# Changing a minibinder against a Chloroflexota single-stranded DNA-binding protein

Target sequence: MHQPINQVRLRGFLTEPARLFVSRSGQPRLTFRLEVWIDDTNLPPKKPAGVDYFSVVAFGSQFVGLATDLVRGREVSVAGRLRSRDLDTAAQQVVTEVVAQEITVLETRAQAQRERSLQMVLN

Starting binder, 67 residues: DEEKREKIKELLELIIAFYEVYRQNREYAEENPSEDDEESIKEFKKEAKEYIEDVPILIERLEAALA

Predicted complex (target, then binder):
Amino acid sequence: MHQPINQVRLRGFLTEPARLFVSRSGQPRLTFRLEVWIDDTNLPPKKPAGVDYFSVVAFGSQFVGLATDLVRGREVSVAGRLRSRDLDTAAQQVVTEVVAQEITVLETRAQAQRERSLQMVLN
Amino acid sequence: DEEKREKIKELLELIIAFYEVYRQNREYAEENPSEDDEESIKEFKKEAKEYIEDVPILIERLEAALA
């Protein structure tokens, strides 16, 4: 019997602010939608480059500290796994989500440029 | 006691983060945050009803940790 493999690594931008929820047991659950640009080296010749959107969920208190940094347009790196959930068992509808194990907030080039501009004005 | 202090700190940090993220989402949806505490509480309950129902559970755990 082979060991199962389920690993995902993504880098992209939040489409809207993250949301934070708390379960009845007190466990935090952080959710956001990640826009990931498609690498056009893997596209069919006539299909233009585009974006994919992934739903990300993160469980646990270790993600609470970064939740307020997860604003619209923030660039992040996510490492995790895929999970499926049944939406409607009778209709056999299933959704796939990324369950994050690590989230790293990245500084974009645009943010770095704005920060330098602001620093020049304030100094 | 140190263990109780750490649990209380963790719960407070969670409540604060929950409220701040709620405010960020409201601002995004409305472009201007509410100026009124009553309206803010009303919208908080409306958008996060299930999490408002869980706040008493967190408070009970905090009280138990203090005992």

The target is a single-stranded DNA-binding protein from a Chloroflexota bacterium. Its site includes strand residues R19 to V22, G26 and P28, helix residues S61, V64, A67 and T68, and loop residues such as P17, S25 and R72.

All structures and binding outcomes here are predictions, untested by experiment. Each trial alters the best design so far, called the reference. The first reference is the starting binder, which has no reliable placement on the target.

## Trial 1: Y28R and R61K

Is predicted binding better, worse or tied with Y28R and R61K? Worse.

The binder trades a ring for a positive charge in helix 1 and keeps a positive charge in helix 2. Neither design docks reliably, so contacts cannot explain the difference.

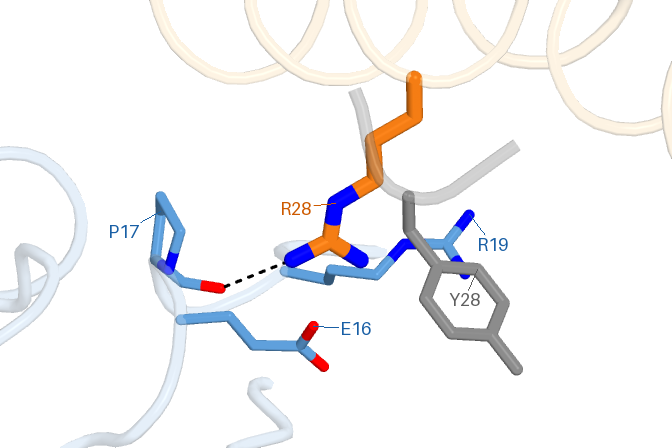
Y28R near target E16, P17 and R19, with the old binder laid onto the new pose (old side chain gray, new orange, target blue). These views use one predicted model apiece and draw its polar contacts as dashes; a bond that most other predictions lack is treated as absent in the text.

## Trial 2: L14M and R61L

What do L14M and R61L do to the modelled interaction? They tighten it, and both carry forward.

The binder now takes a defined position. Its M14 rests against target P28 and V64, while its L61 grazes target R24, S25 and G26. Flexible methionine may suit the nonpolar patch, and losing arginine may ease repulsion from target R24, but their shares cannot be separated.

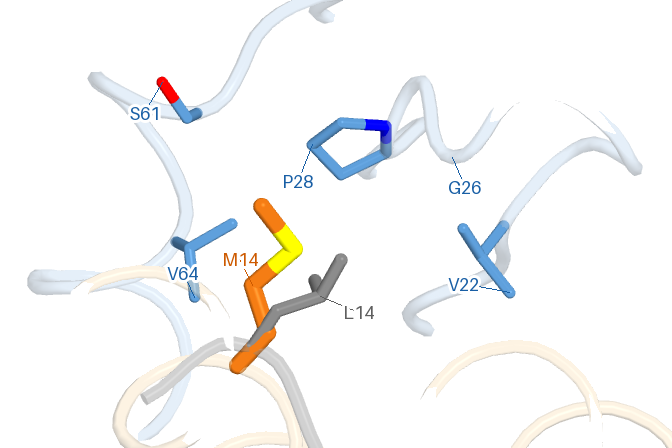
L14M beside target P28, S61 and V64.

## Trial 3: Q24L, N25Y and L58F

Is the Q24L, N25Y and L58F variant predicted to bind more tightly than the reference? No, far less tightly.

In the reference, binder Q24 and N25 hydrogen-bond to the backbone of target T68 and A18, respectively, and binder L58 meets target V22. The variant cannot be placed reliably, perhaps because it removes both amides and adds two bulky rings.

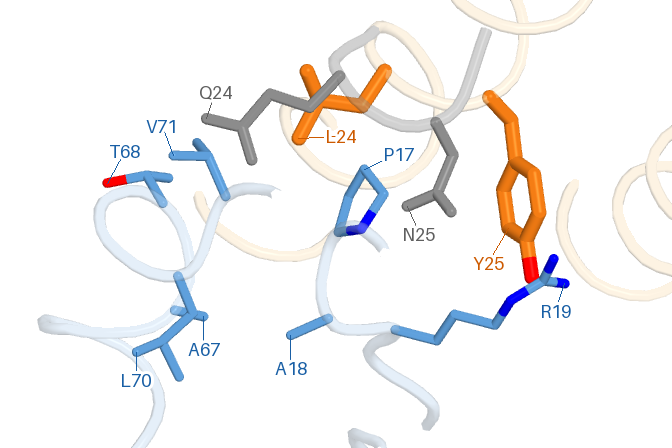
Q24L and N25Y laid onto the earlier pose, near target A18 and T68.

## Trial 4: V21T, Y28F and D54Y

Do V21T, Y28F and D54Y bring about stronger predicted binding? No, it weakens.

Binder V21 nestles among target R19, L20, A67 and T68, and binder Y28 lies against target E16, P17 and R72. Binder D54 hydrogen-bonds to target V22's backbone. Burying a hydroxyl at 21 or losing that bond could explain why no clear binding mode remains.

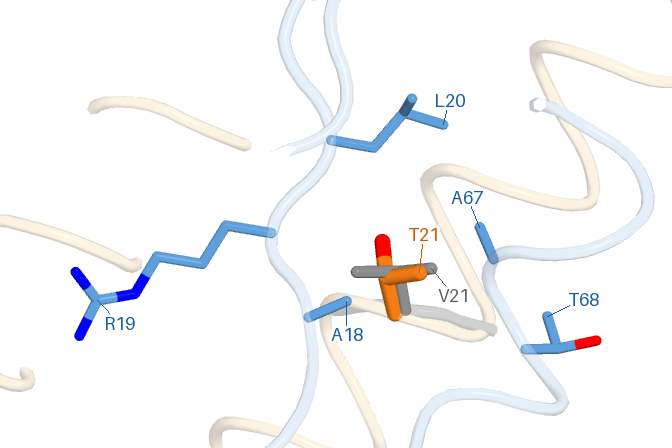
V21T among target R19, L20, A67 and T68.

## Trial 5: R5E, E20T and E43A

Are R5E, E20T and E43A together beneficial, detrimental or neutral for predicted binding? Beneficial, and all three join the reference.

Binder positions 5 and 43 make no lasting contact before or after. Position 20 touches target T68 as either residue, and binder N25 gains contact with target P17. A short, uncharged threonine may be easier to bury than glutamate, though the contacts reveal little.

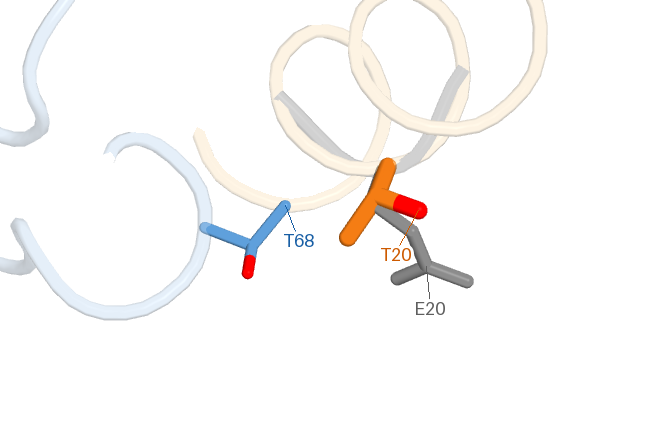
E20T beside target T68.

## Trial 6: Q24L and I57Q

Would adopting Q24L and I57Q improve predicted binding? No, it would be a large setback.

The reference sets binder Q24 against target T68, and binder I57 against target V22 and R24. The variant's placement is uncertain. Polar glutamine may cover the target's valine poorly, although Q24L could also contribute.

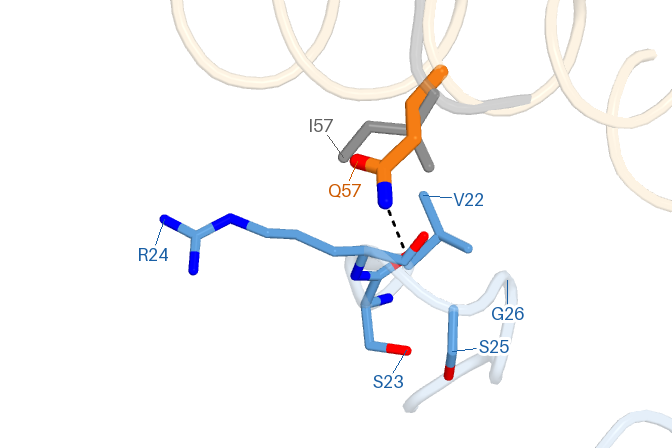
I57Q near target V22 and R24.

## Trial 7: K7R, F44Y and E50D

Does the K7R, F44Y and E50D variant come out better, worse or tied in the prediction? Worse.

Binder positions 7 and 44 newly reach the target: R7 hydrogen-bonds to target S25's backbone, and Y44 touches target P17. Binder Y51 also engages target A18 to L20. However, shortening binder E50 breaks its salt bridge to target R19 and its contact with target F21, while binder V21 and N25 shed some packing. These losses may outweigh the gains.

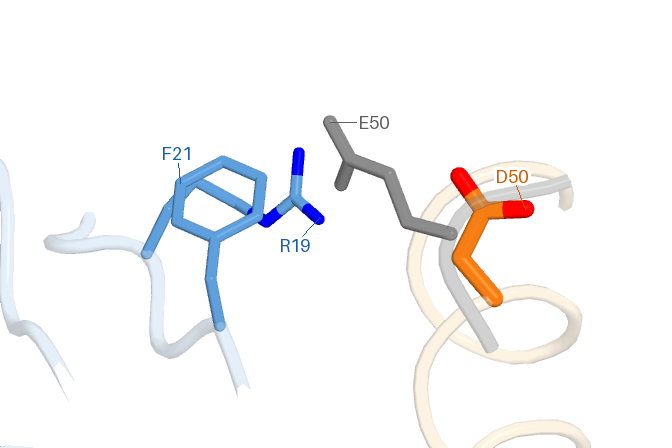
E50D beside target R19 and F21.

## Trial 8: F18Y and D54Q

How do F18Y and D54Q affect the computed interaction? They loosen it greatly.

Binder F18 covers target L20, F21 and V22, next to the backbone hydrogen bond made by binder D54. The variant finds no dependable pose. An added hydroxyl may be unwelcome on this nonpolar patch, and neutral glutamine may replace aspartate poorly.

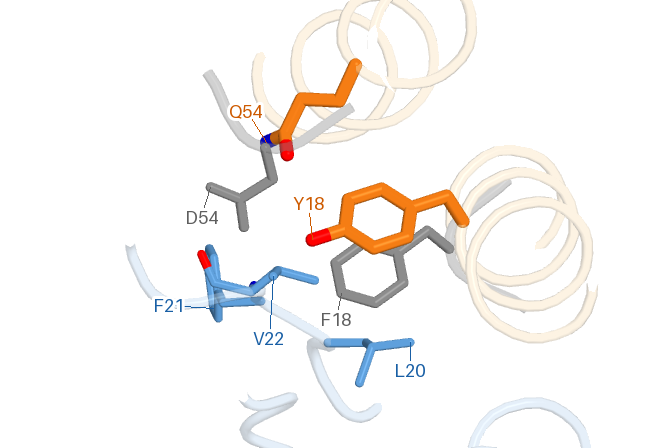
F18Y and D54Q along target L20, F21 and V22.

## Trial 9: F18V and N25H

Is the F18V and N25H variant expected to hold the target more tightly? No, less tightly.

Valine probably cannot span the strand as binder F18 does. Histidine may miss the hydrogen bonds from binder N25 to target R19 and the backbone of target A18. Without a trustworthy pose, both explanations remain tentative.

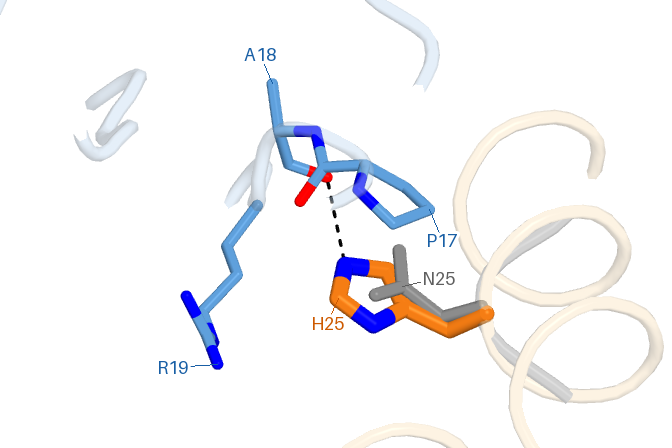
N25H near target P17, A18 and R19.

## Trial 10: M14E and L58Y

Does stronger modelled binding result from M14E and L58Y? No, it weakens sharply.

Glutamate puts a charge where binder M14 meets target P28 and V64, and tyrosine adds bulk where binder L58 meets target V22. Either could disturb nonpolar packing, and the binder no longer docks convincingly.

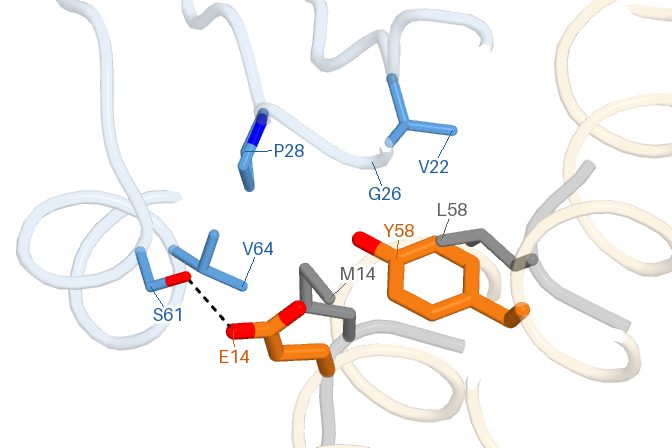
M14E and L58Y near target V22, P28 and V64.

## Trial 11: V21M and Q24F

Is the predicted effect of V21M and Q24F beneficial, detrimental or neutral? Roughly neutral, so the reference stays.

The pose shifts. Binder position 21 keeps target A67 and T68 but leaves R19 and L20, and binder position 24 moves from target T68 to brush V71. Binder N25 loses its backbone hydrogen bond. New contacts from binder M14 to target V22, and binder Y51 to target L20, may compensate.

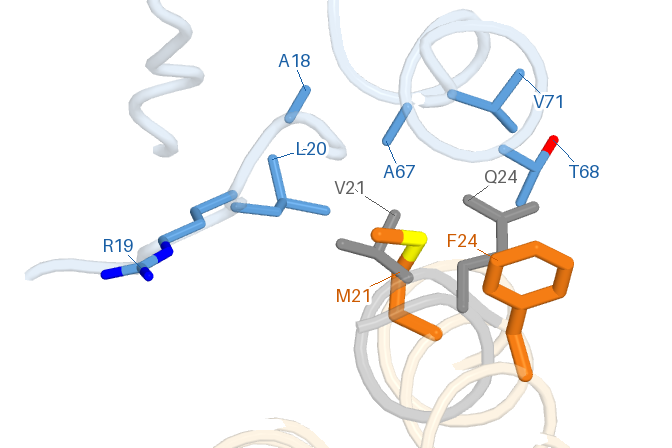
V21M and Q24F near target A67, T68 and V71.

## Trial 12: V21Q and D54M

Would swapping the reference for the V21Q and D54M variant improve expected binding? No, it would be a major setback.

Glutamine brings a polar group into binder V21's largely nonpolar surroundings, and methionine cannot reproduce binder D54's hydrogen bond to target V22. Either mismatch could account for the loss of a settled pose.

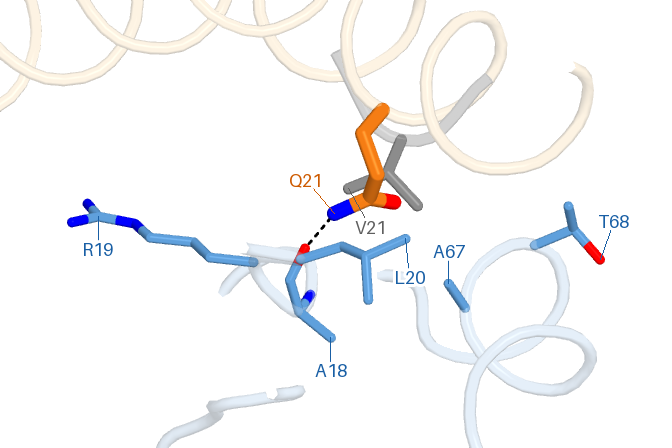
V21Q among target R19, L20, A67 and T68.

## Trial 13: D54E and L61F

Do D54E and L61F leave computed binding better, worse or tied? Worse.

Binder E54 retains aspartate's contacts with target F21 and V22, including the hydrogen bond, and binder F61 meets target S25 and G26 more fully than leucine. Yet binder E50 loses its salt bridge to target R19, a plausible cause of the decline.

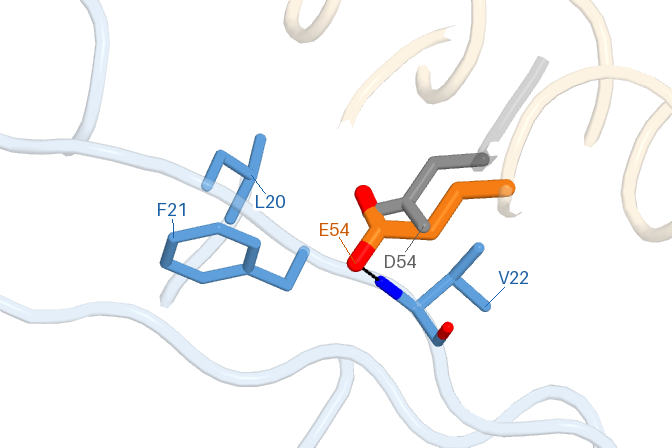
D54E beside target L20, F21 and V22.

## Trial 14: E10L and E50D

What do E10L and E50D do to the predicted interaction? Nothing notable; it holds, and neither change is kept.

Binder L10 still touches target S61 but lacks glutamate's hydrogen bond. Binder D50 preserves both the salt bridge to target R19 and the contact with target F21. Read with trial 7, this suggests that keeping those contacts matters more than which acid makes them.

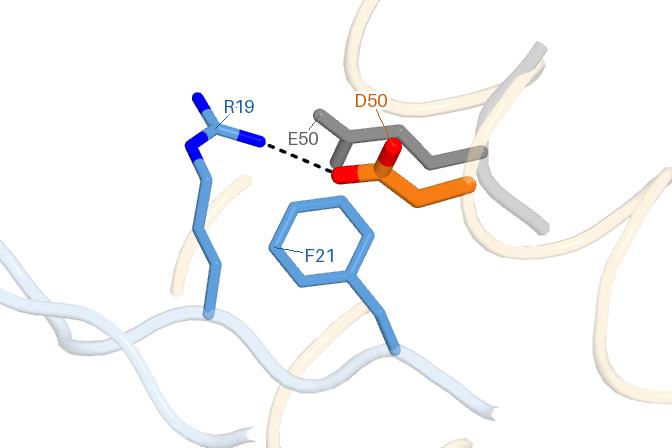
E50D with target R19 and F21.

## Trial 15: A17R and Y28F

Is the A17R and Y28F variant predicted to bind more tightly? No, about as tightly, so the reference stands.

Binder A17 only skims the site, whereas R17 lies against target V64 and hydrogen-bonds to target T68 and G65's backbone. Binder F28 keeps tyrosine's contacts with target E16, P17 and R72. The cost of burying arginine may offset its new bonds.

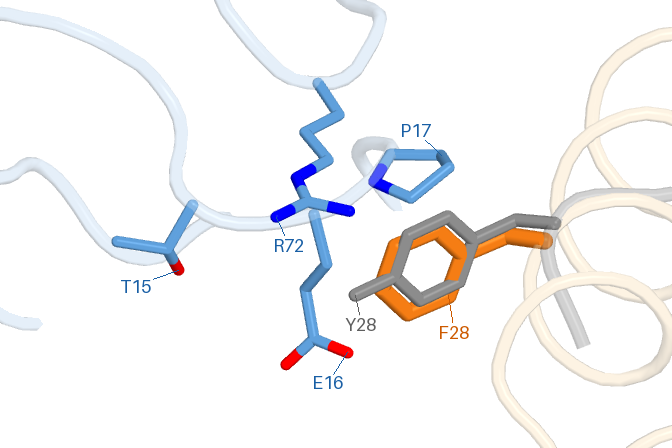
Y28F beside target E16, P17 and R72.

## Trial 16: V21W, Q24F and E47Q

Do V21W, Q24F and E47Q strengthen predicted binding? No, it weakens greatly.

No reliable pose emerges. Binder E47 only brushes target R19 in the reference, and Q24F is tolerated alongside V21M in trial 11. Suspicion therefore falls on tryptophan crowding the space between target L20 and T68, although it is not tested alone.

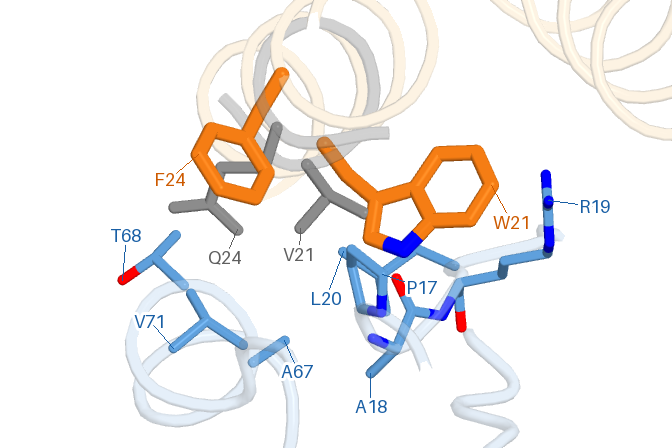
V21W and Q24F laid onto the earlier pose, near target L20, A67 and T68.

## Trial 17: F44Y and E47A

Are F44Y and E47A beneficial, detrimental or neutral for modelled binding? Strongly beneficial, and both carry forward.

Binder F44 has no lasting contact, but Y44 rests on target P17 and hydrogen-bonds to target R72. Binder A47 fits against target R19, which glutamate only grazes. Binder Y51 gains hydrogen bonds to target R19 and L20's backbone, while binder V21 and N25 give up some packing. Alanine may make room for this arrangement. F44Y also appears in the poorer trial 7 variant, so it does not ensure a gain.

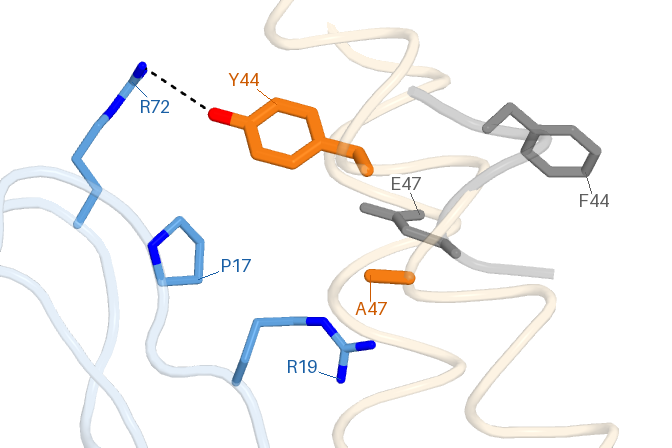
F44Y and E47A near target P17, R19 and R72, with the old binder laid onto the new pose.

## The resulting design

The trial 17 design is the best overall. It carries R5E, L14M, E20T, E43A, F44Y, E47A and R61L, has a confidently modelled interface, and is predicted to bind far better than the start.

Final sequence: DEEKEEKIKELLEMIIAFYTVYRQNREYAEENPSEDDEESIKAYKKAAKEYIEDVPILIELLEAALA

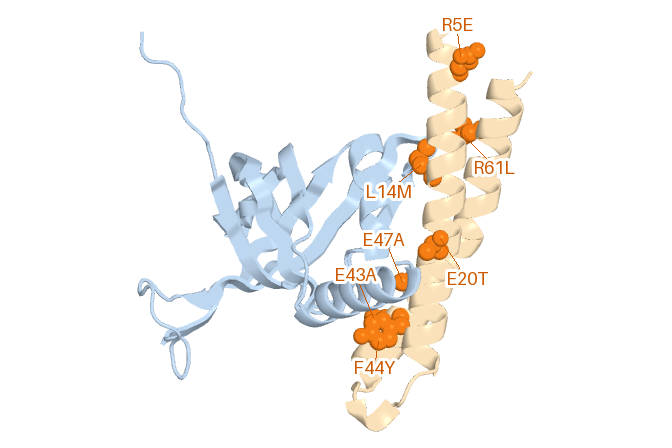
The whole complex, with the target pale blue, the binder pale orange and side chains that differ from the start as orange spheres.

## What this target wants from a binder

On binder helix 1, the predictions favor nonpolar side chains: M14 against target P28 and V64, aromatic F18 over target L20 to V22, and modestly sized V21 against target A67 and T68. Binder T20 and Q24 add uncharged contacts with target T68.

On helix 2, they favor a cluster around target R19: small A47, acidic E50 and hydrogen-bonding Y51. Binder Y44 and loop residue D36 engage target R72 through a hydrogen bond and a salt bridge, while binder D54 and L58 cover target V22.

The predictions disfavor variants that add polarity at binder positions 14, 18 or 21, put large rings at 21 or 58, replace D54, or lose the salt bridge to target R19. Because every trial combines changes, these preferences are inferences about individual positions.